Mutations in a minibinder against a DUF753 domain-containing protein

The target was a DUF753 domain-containing protein from Bdelloidea.

Target sequence: MCLASASAGWCYQCDSRNPRCGMQIDQTIGIDKTPCNGQCYTYLRKNILYRGCSWEHGFMTAQTTFTAVYEKDGLWLFCDTPLCNSNAAPIMDEILLSILNNP

Starting minibinder sequence: SYEEMLKKLSEEELRELEKIMRDFMRKMRKALKKLERGDPKAKDEIFFVVVEIATKAFENPELREFLAEVYKESMEFFRSLN

Structure prediction before any mutation:
Amino acid sequence: MCLASASAGWCYQCDSRNPRCGMQIDQTIGIDKTPCNGQCYTYLRKNILYRGCSWEHGFMTAQTTFTAVYEKDGLWLFCDTPLCNSNAAPIMDEILLSILNNP
Amino acid sequence: SYEEMLKKLSEEELRELEKIMRDFMRKMRKALKKLERGDPKAKDEIFFVVVEIATKAFENPELREFLAEVYKESMEFFRSLN
Repeated sequence: MCLASASAGWCYQCDSRNPRCGMQIDQTIGIDKTPCNGQCYTYLRKNILYRGCSWEHGFMTAQTTFTAVYEKDGLWLFCDTPLCNSNAAPIMDEILLSILNNP
Repeated sequence: SYEEMLKKLSEEELRELEKIMRDFMRKMRKALKKLERGDPKAKDEIFFVVVEIATKAFENPELREFLAEVYKESMEFFRSLN
């Protein structure tokens, strides 16, 4: 049982200016990975998708996984298993739910 | 319906919505032309255009109902490309 549920162990760390780090990471050669005692994120801002470890941006407490968060002028999604931030496309349903539930 | 949602908006809100939708349509048309030509990056570009509507919905609460519907339809369109 994982009581903390906020430690991914490892995350992809790149952004979509690298064509291999676009919507989906298909090939991992040339894609950095970072150890992470926090969560993995994807972050969409101004047509760039960023990937990394949540603690890099001050998210020191666990965020709800698979729920889109609007913060720092962009949309964040968090997950907490190793390298879980590889494919951004399936999170589109989570973004819709967040729009509808955010009064 | 879109028509009913538009009736609830002020003139200022309608002007902002028009600006958002014009920009969205311009970017989507450009991306769709790339898709038609078989550009391998077109699908990523469509994804980003669709997600941008979501950011606009968060940034403009008064337009959220309208933009959420645009997002939903666009997301469904995106999913149909697979």

All structures and binding effects described here were computed and would need experiments to confirm them.

Candidate 1. The D44I+M75I variant was predicted to bind the target more avidly than the starting design. On binder helix 3, Asp44 had hydrogen-bonded to the backbone of target Met23, whereas Ile44 lay against target Gly22 and Met23. On helix 4, Ile75 kept methionine's contact with target Met92 but no longer touched Asp93. Binder Phe48 also reached target Ile48, while binder Phe47 left target Ala88. Isoleucine may suit these methionine surfaces, although neither mutation could be credited separately. Both were carried forward.

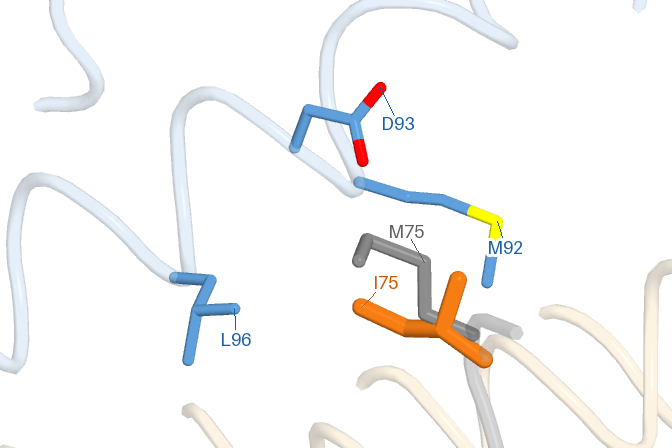
M75I beside target Met92, Asp93 and Leu96, with the old side chain gray, the new one orange and target residues blue. Only one of the repeated predictions is pictured each time, with dashes for its possible hydrogen bonds; the text counts only contacts that most of the models share.

Candidate 2. V51L gave a much worse predicted binder than the best design so far. Leucine at this helix 3 position touched target Leu44, as valine had. However, binder Phe47 traded target Leu44 for Ala88, binder Ile44 lost target Gly22, and binder Phe58 picked up target Ala68. The longer side chain may have displaced its neighbors in a snug site. Val51 stayed.

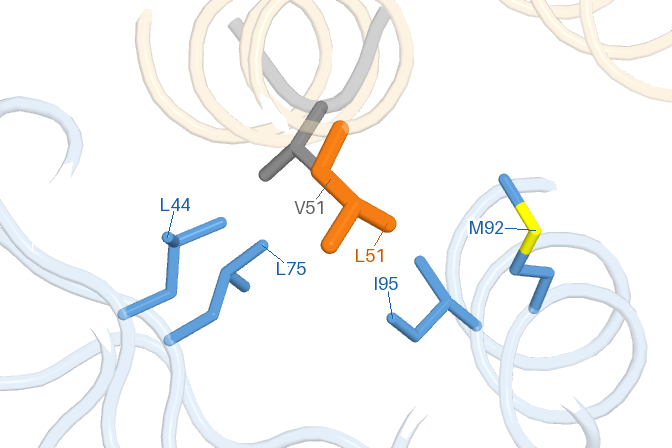
V51L with target Leu44, Leu75, Met92 and Ile95.

Candidate 3. Swapped into the best design so far, K72E+R79Y severely impaired modelled binding. On helix 4, Glu72 still rested against target Leu96, but the salt bridge from binder Arg79 to target Asp93 gave way to a hydrogen bond and packing from tyrosine. Losing that charge pair was a plausible cause, though the charge reversal at position 72 could also have contributed. Neither mutation was kept.

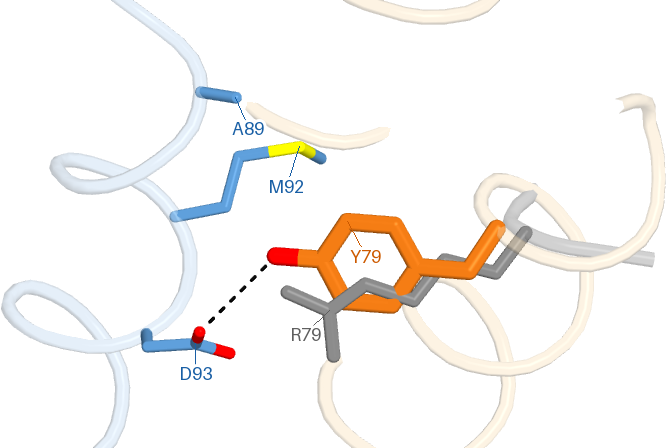
R79Y with target Ala89, Met92 and Asp93.

Candidate 4. With the best design so far as the baseline, I75Y lowered predicted affinity. Binder Tyr75 retained isoleucine's contact with target Met92 and extended to Asp93, forming a hydrogen bond. Meanwhile, binder Arg79 lost its salt bridge to that aspartate. The bulky phenol may have displaced a more valuable charged partner, so Ile75 remained.

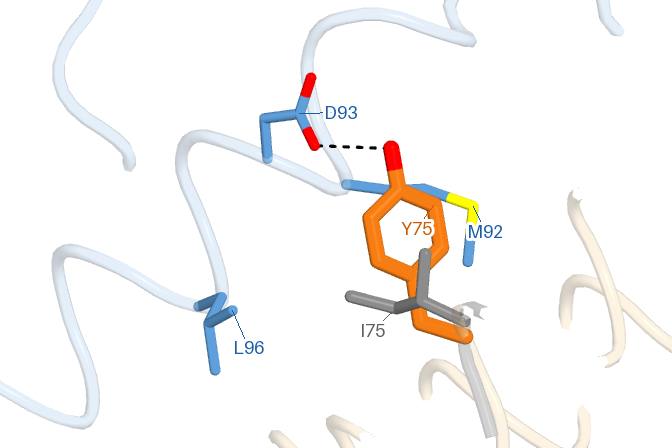
I75Y with target Met92, Asp93 and Leu96.

Candidate 5. In the modelled complex, T55I was an affinity-enhancing mutation relative to the best design so far. Thr55 on binder helix 3 had leaned on target Tyr70, whereas Ile55 met target Leu75. Isoleucine keeps threonine's branching but is larger and has no hydroxyl, which probably suited this nonpolar spot on a target strand. T55I was carried forward alongside D44I+M75I.

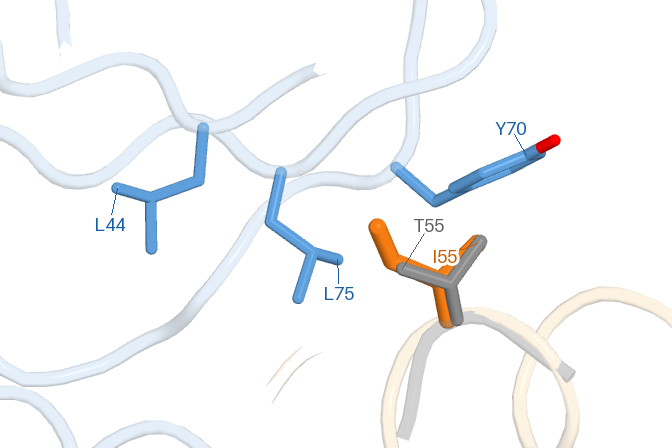
T55I with target Leu44, Tyr70 and Leu75.

Candidate 6. The F58Y variant was expected to bind far less avidly than the best design so far. Phe58 on binder helix 3 had nestled among target Tyr70, Leu75, Ser98, Ile99 and Asn102. Tyrosine replaced the packing against Ser98 with a hydrogen bond and lost Asn102. That bond apparently did not repay the cost of fitting a hydroxyl into the site. Phe58 was retained.

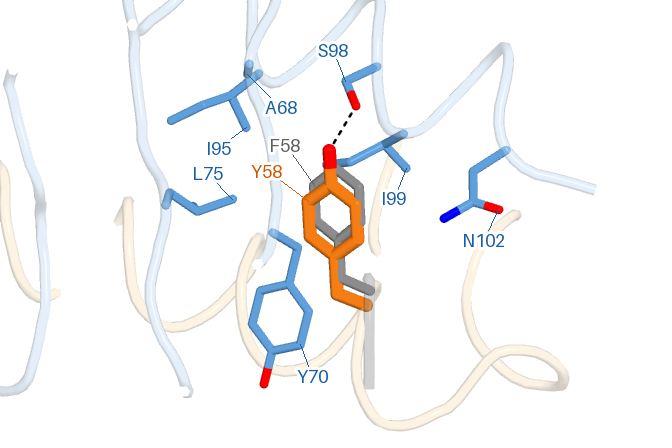
F58Y among target Tyr70, Leu75, Ser98, Ile99 and Asn102.

Candidate 7. I53L made no appreciable change in predicted binding compared with the best design so far. Although binder position 53 lay on helix 3, neither isoleucine nor leucine there touched the target consistently. Exchanging these isomers presumably left the binding surface intact, and the mutation was not adopted.

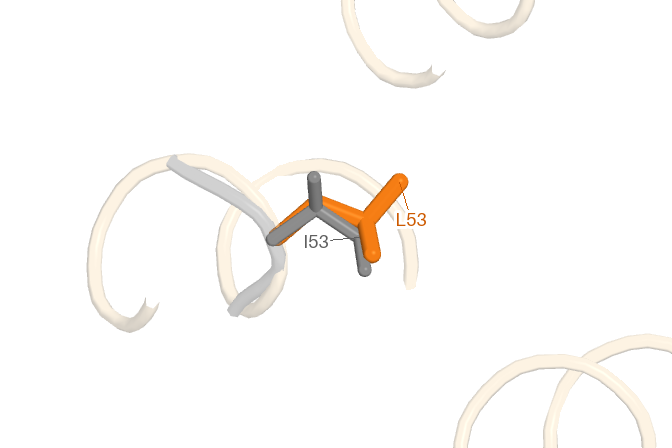
I53L, with no target residue close enough to be drawn.

Candidate 8. Introduced into the best design so far, E59Q+V70A left computed binding essentially unaltered. On helix 3, Gln59 reproduced glutamate's hydrogen bond and packing with target Tyr70, suggesting that the negative charge was dispensable. Binder position 70, on helix 4, made no lasting target contact as either valine or alanine. The pair was set aside.

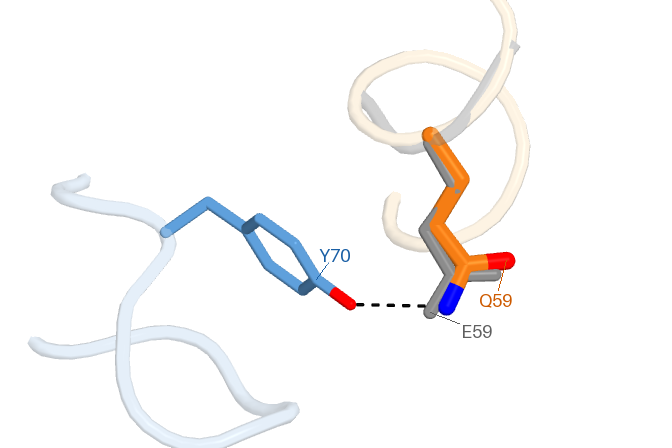
E59Q beside target Tyr70.

Candidate 9. Against the best design so far, F47Y+A54I sharply lowered predicted affinity. On helix 3, Phe47 had sat against target Met23, Leu44 and Met92, while Ala54 had only grazed target Leu75, Ile95 and Ile99. The variant could not be placed reliably on the target, so its contacts offered no explanation. A hydroxyl in nonpolar surroundings or excess bulk at position 54 might have been responsible. Both mutations were dropped.

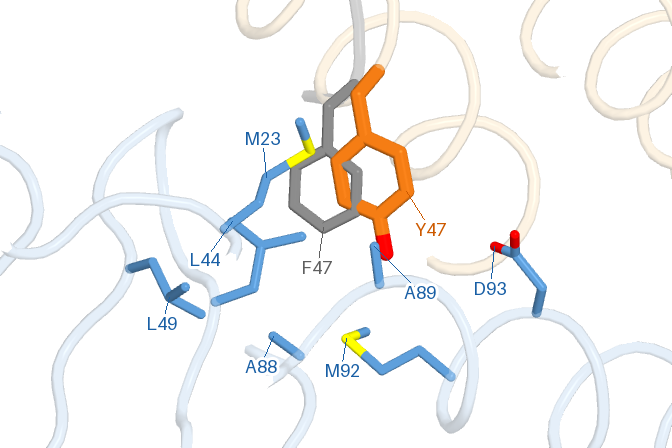
F47Y with target residues including Met23, Leu44 and Met92.

Candidate 10. For the modelled complex, F47V+I55T was an affinity-reducing change from the best design so far. Binder Val47 still touched target Met23 and Met92 but fell short of Leu44, and binder Thr55 returned from target Leu75 to Tyr70. Binder Phe78 lost both target methionines, although binder Val51 gained Met92. Because I55T undid an earlier gain, the loss could not be assigned to the smaller residue at position 47. Neither mutation was kept.

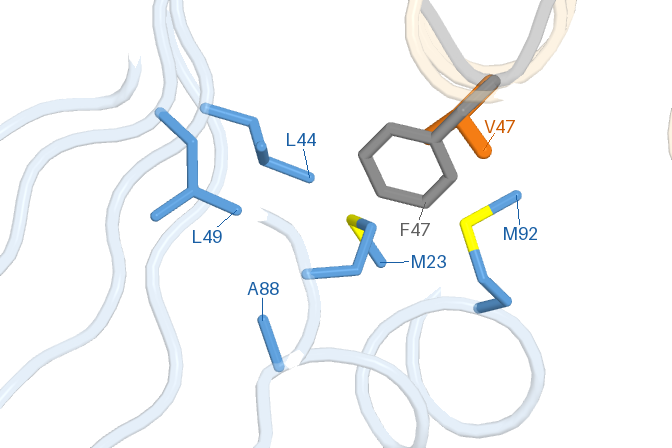
F47V with target Met23, Leu44, Leu49, Ala88 and Met92.

Candidate 11. The I44E variant was predicted to bind about as well as the best design so far. Binder Glu44 stayed against target Met23 but left Gly22, and binder Phe48 lost target Leu44. Glutamate's methylene groups may have supplied enough packing, suggesting that this position did not require a wholly nonpolar side chain. Ile44 remained.

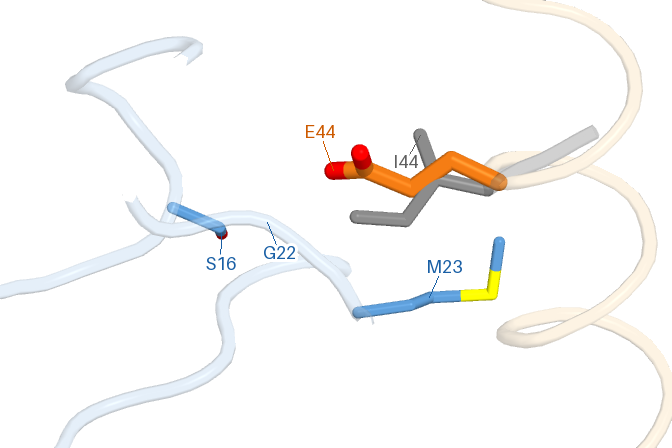
I44E with target Ser16, Gly22 and Met23.

Candidate 12. A57M+R64Q produced a much worse computed binder than the best design so far. Met57 on helix 3 and Gln64 on helix 4 both preserved contact with target Ile99, but arginine's hydrogen bond to the backbone of target Asn102 disappeared. Binder Phe58 also lost target Ser98. New contacts from binder Phe47 to target Ala88 and Ile91, and from binder Ala54 to target Ile95, did not compensate. Crowding by methionine, the missing bond or both could have mattered. The pair was discarded.

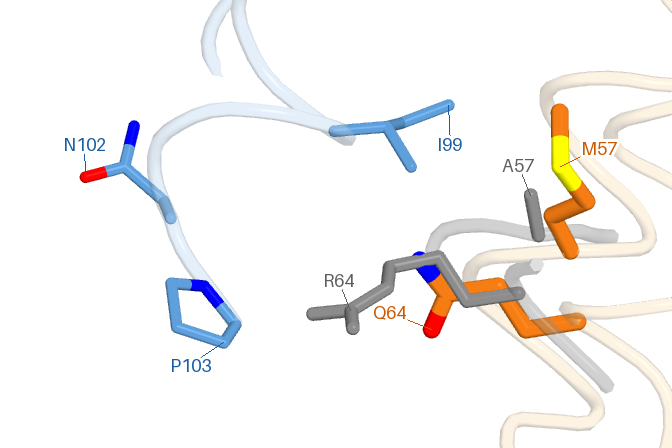
A57M+R64Q with target Ile99, Asn102 and Pro103.

Candidate 13. Swapped into the best design so far, V49I did not appreciably alter predicted binding. Neither side chain at this helix 3 position held a contact with the target, which probably explained why the extra carbon was tolerated. Neighboring binder Phe48 lost target Leu44 without an evident penalty. Val49 stayed.

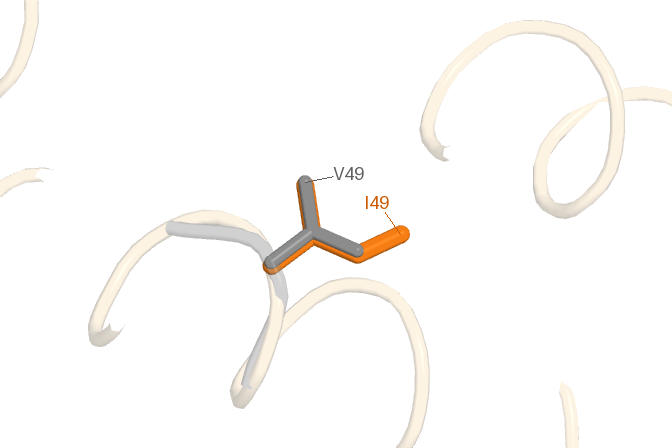
V49I, with no target residue near enough to appear.

Candidate 14. With the best design so far as the baseline, Y71R greatly lowered expected affinity. Tyr71 on binder helix 4 had lain across target Met92, Ile95, Leu96 and Ile99 while hydrogen-bonding to the Met92 backbone. No dependable bound arrangement emerged for the variant, so its contacts were unknown. A flexible, charged side chain was presumably a poor substitute for a ring on this nonpolar helical face. Tyr71 was retained.

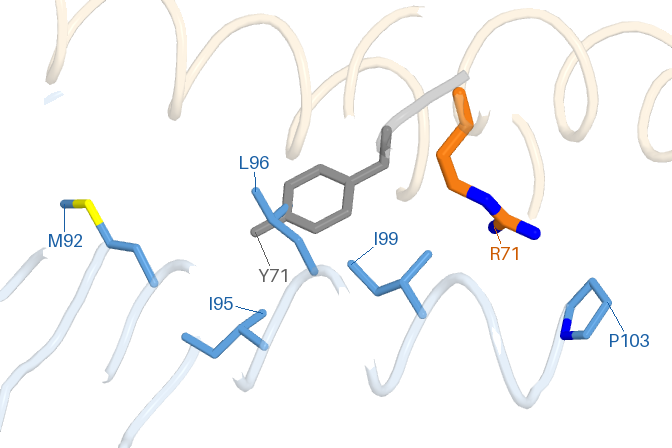
Y71R with target Met92, Ile95, Leu96, Ile99 and Pro103.

Candidate 15. In the computed complex, R37K was an affinity-neutral mutation relative to the best design so far. Position 37 lay on binder helix 2, where neither arginine nor lysine engaged the target persistently. The exchange also conserved the positive charge, so it probably changed little at the interface. It was not carried forward.

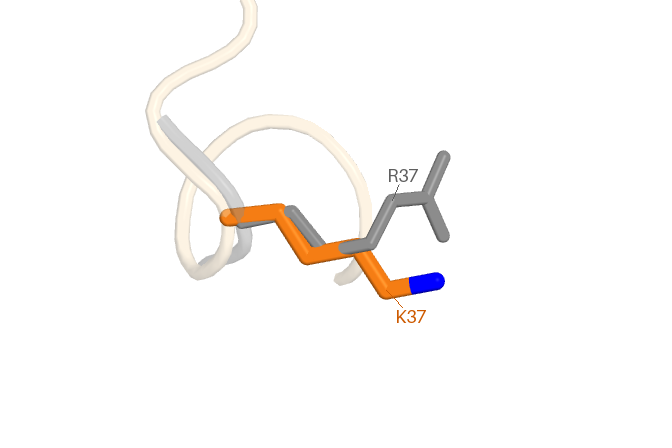
R37K, with no target residue within drawing distance.

Candidate 16. The I44V+V51P variant was predicted to bind far less avidly than the best design so far. Binder Val44 lost isoleucine's hold on target Gly22 and Met23, while binder Pro51 kept target Leu44 and added Met92. Elsewhere in the binder, Phe47 exchanged target Leu44 for Ala88 and Ile91, Phe78 lost target Met23, and Ile75 reached target Leu96. Proline lacks a backbone amide hydrogen and may have distorted helix 3, though its effect was not isolated. Both mutations were dropped.

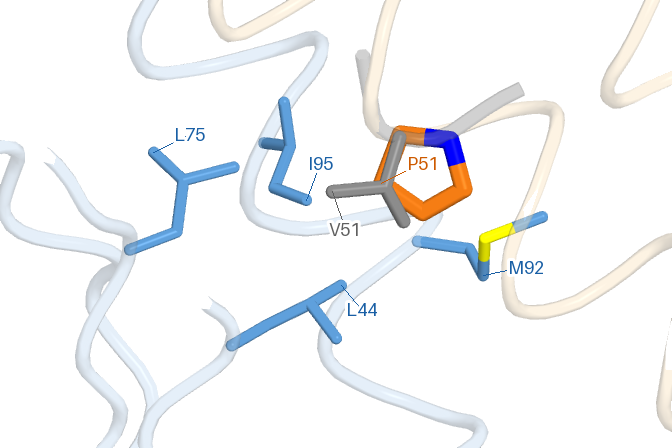
V51P with target Leu44, Leu75, Met92 and Ile95.

Candidate 17. E59T brought essentially no change in modelled binding from the best design so far. Binder Thr59 still lay against target Tyr70 but lacked glutamate's hydrogen bond. Together with the glutamine in candidate 8, this suggested that neither the charge nor the bond contributed much. Glu59 stayed.

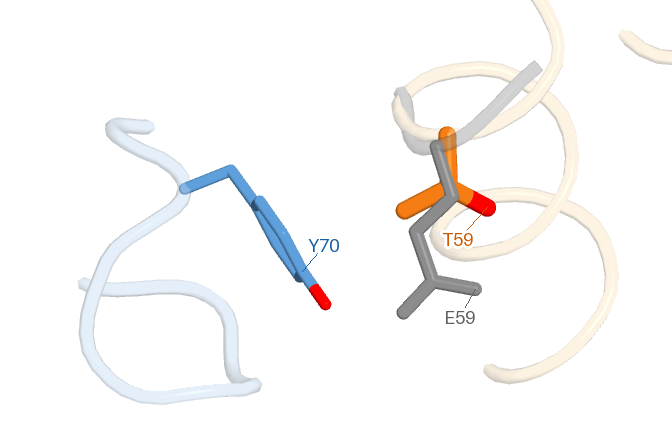
E59T beside target Tyr70.

Candidate 18. Introduced into the best design so far, Y71I+R79K impaired predicted binding. Binder Ile71 touched only target Leu96, giving up Met92, Ile95, Ile99 and the backbone hydrogen bond. Binder Lys79 preserved the salt bridge to target Asp93 but lost arginine's bond to the Ala89 backbone. Binder Lys43 gained target Met23, and binder Phe47 gained target Ala88 and Ile91. Reduced coverage of the target helix was a plausible cause, but either mutation could have contributed. Neither was kept.

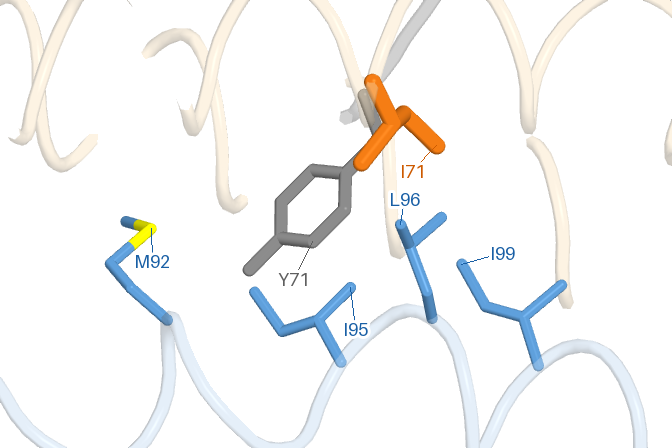
Y71I with target Met92, Ile95, Leu96 and Ile99.

The best design overall was candidate 5, carrying D44I+T55I+M75I. It was predicted to bind far better than the starting design, and its interface was modelled with confidence.

Final sequence: SYEEMLKKLSEEELRELEKIMRDFMRKMRKALKKLERGDPKAKIEIFFVVVEIAIKAFENPELREFLAEVYKESIEFFRSLN

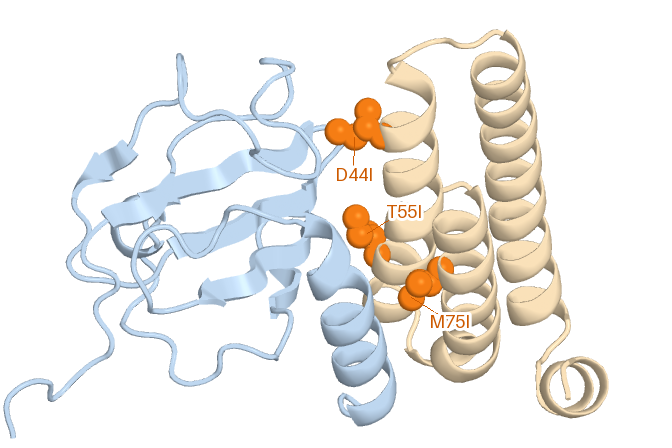
The whole final complex, with the target pale blue, the binder pale orange and the side chains that differ from the start as orange spheres.

The predictions favored a largely nonpolar face on binder helices 3 and 4. On helix 3, this meant Phe47 against target Met23, Leu44 and Met92, compact Val51 against target Leu44, aliphatic Ile55 against target Leu75, and Phe58, without a hydroxyl, between the target's strands and helix. On helix 4, it meant aromatic Tyr71 along the target helix from Met92 to Ile99, with Ile75 against target Met92. Binder Phe48, Val50 and Phe78 added packing but were never varied.

The favored designs also kept binder Arg79 paired with target Asp93 and binder Arg64 bonded to the backbone of target Asn102, although neither arginine was mutated alone. Binder positions 44 and 59 allowed some variety, and conservative exchanges away from the contacts offered no gain. The predictions argued against leucine at binder position 51, tyrosine at 58 or 75, and arginine at 71. Less directly, paired mutations cautioned against proline in helix 3, tyrosine at 47 and larger residues at 54 or 57. Close nonpolar fit that left neighboring contacts intact was favored over extra hydrogen bonds from bulkier side chains.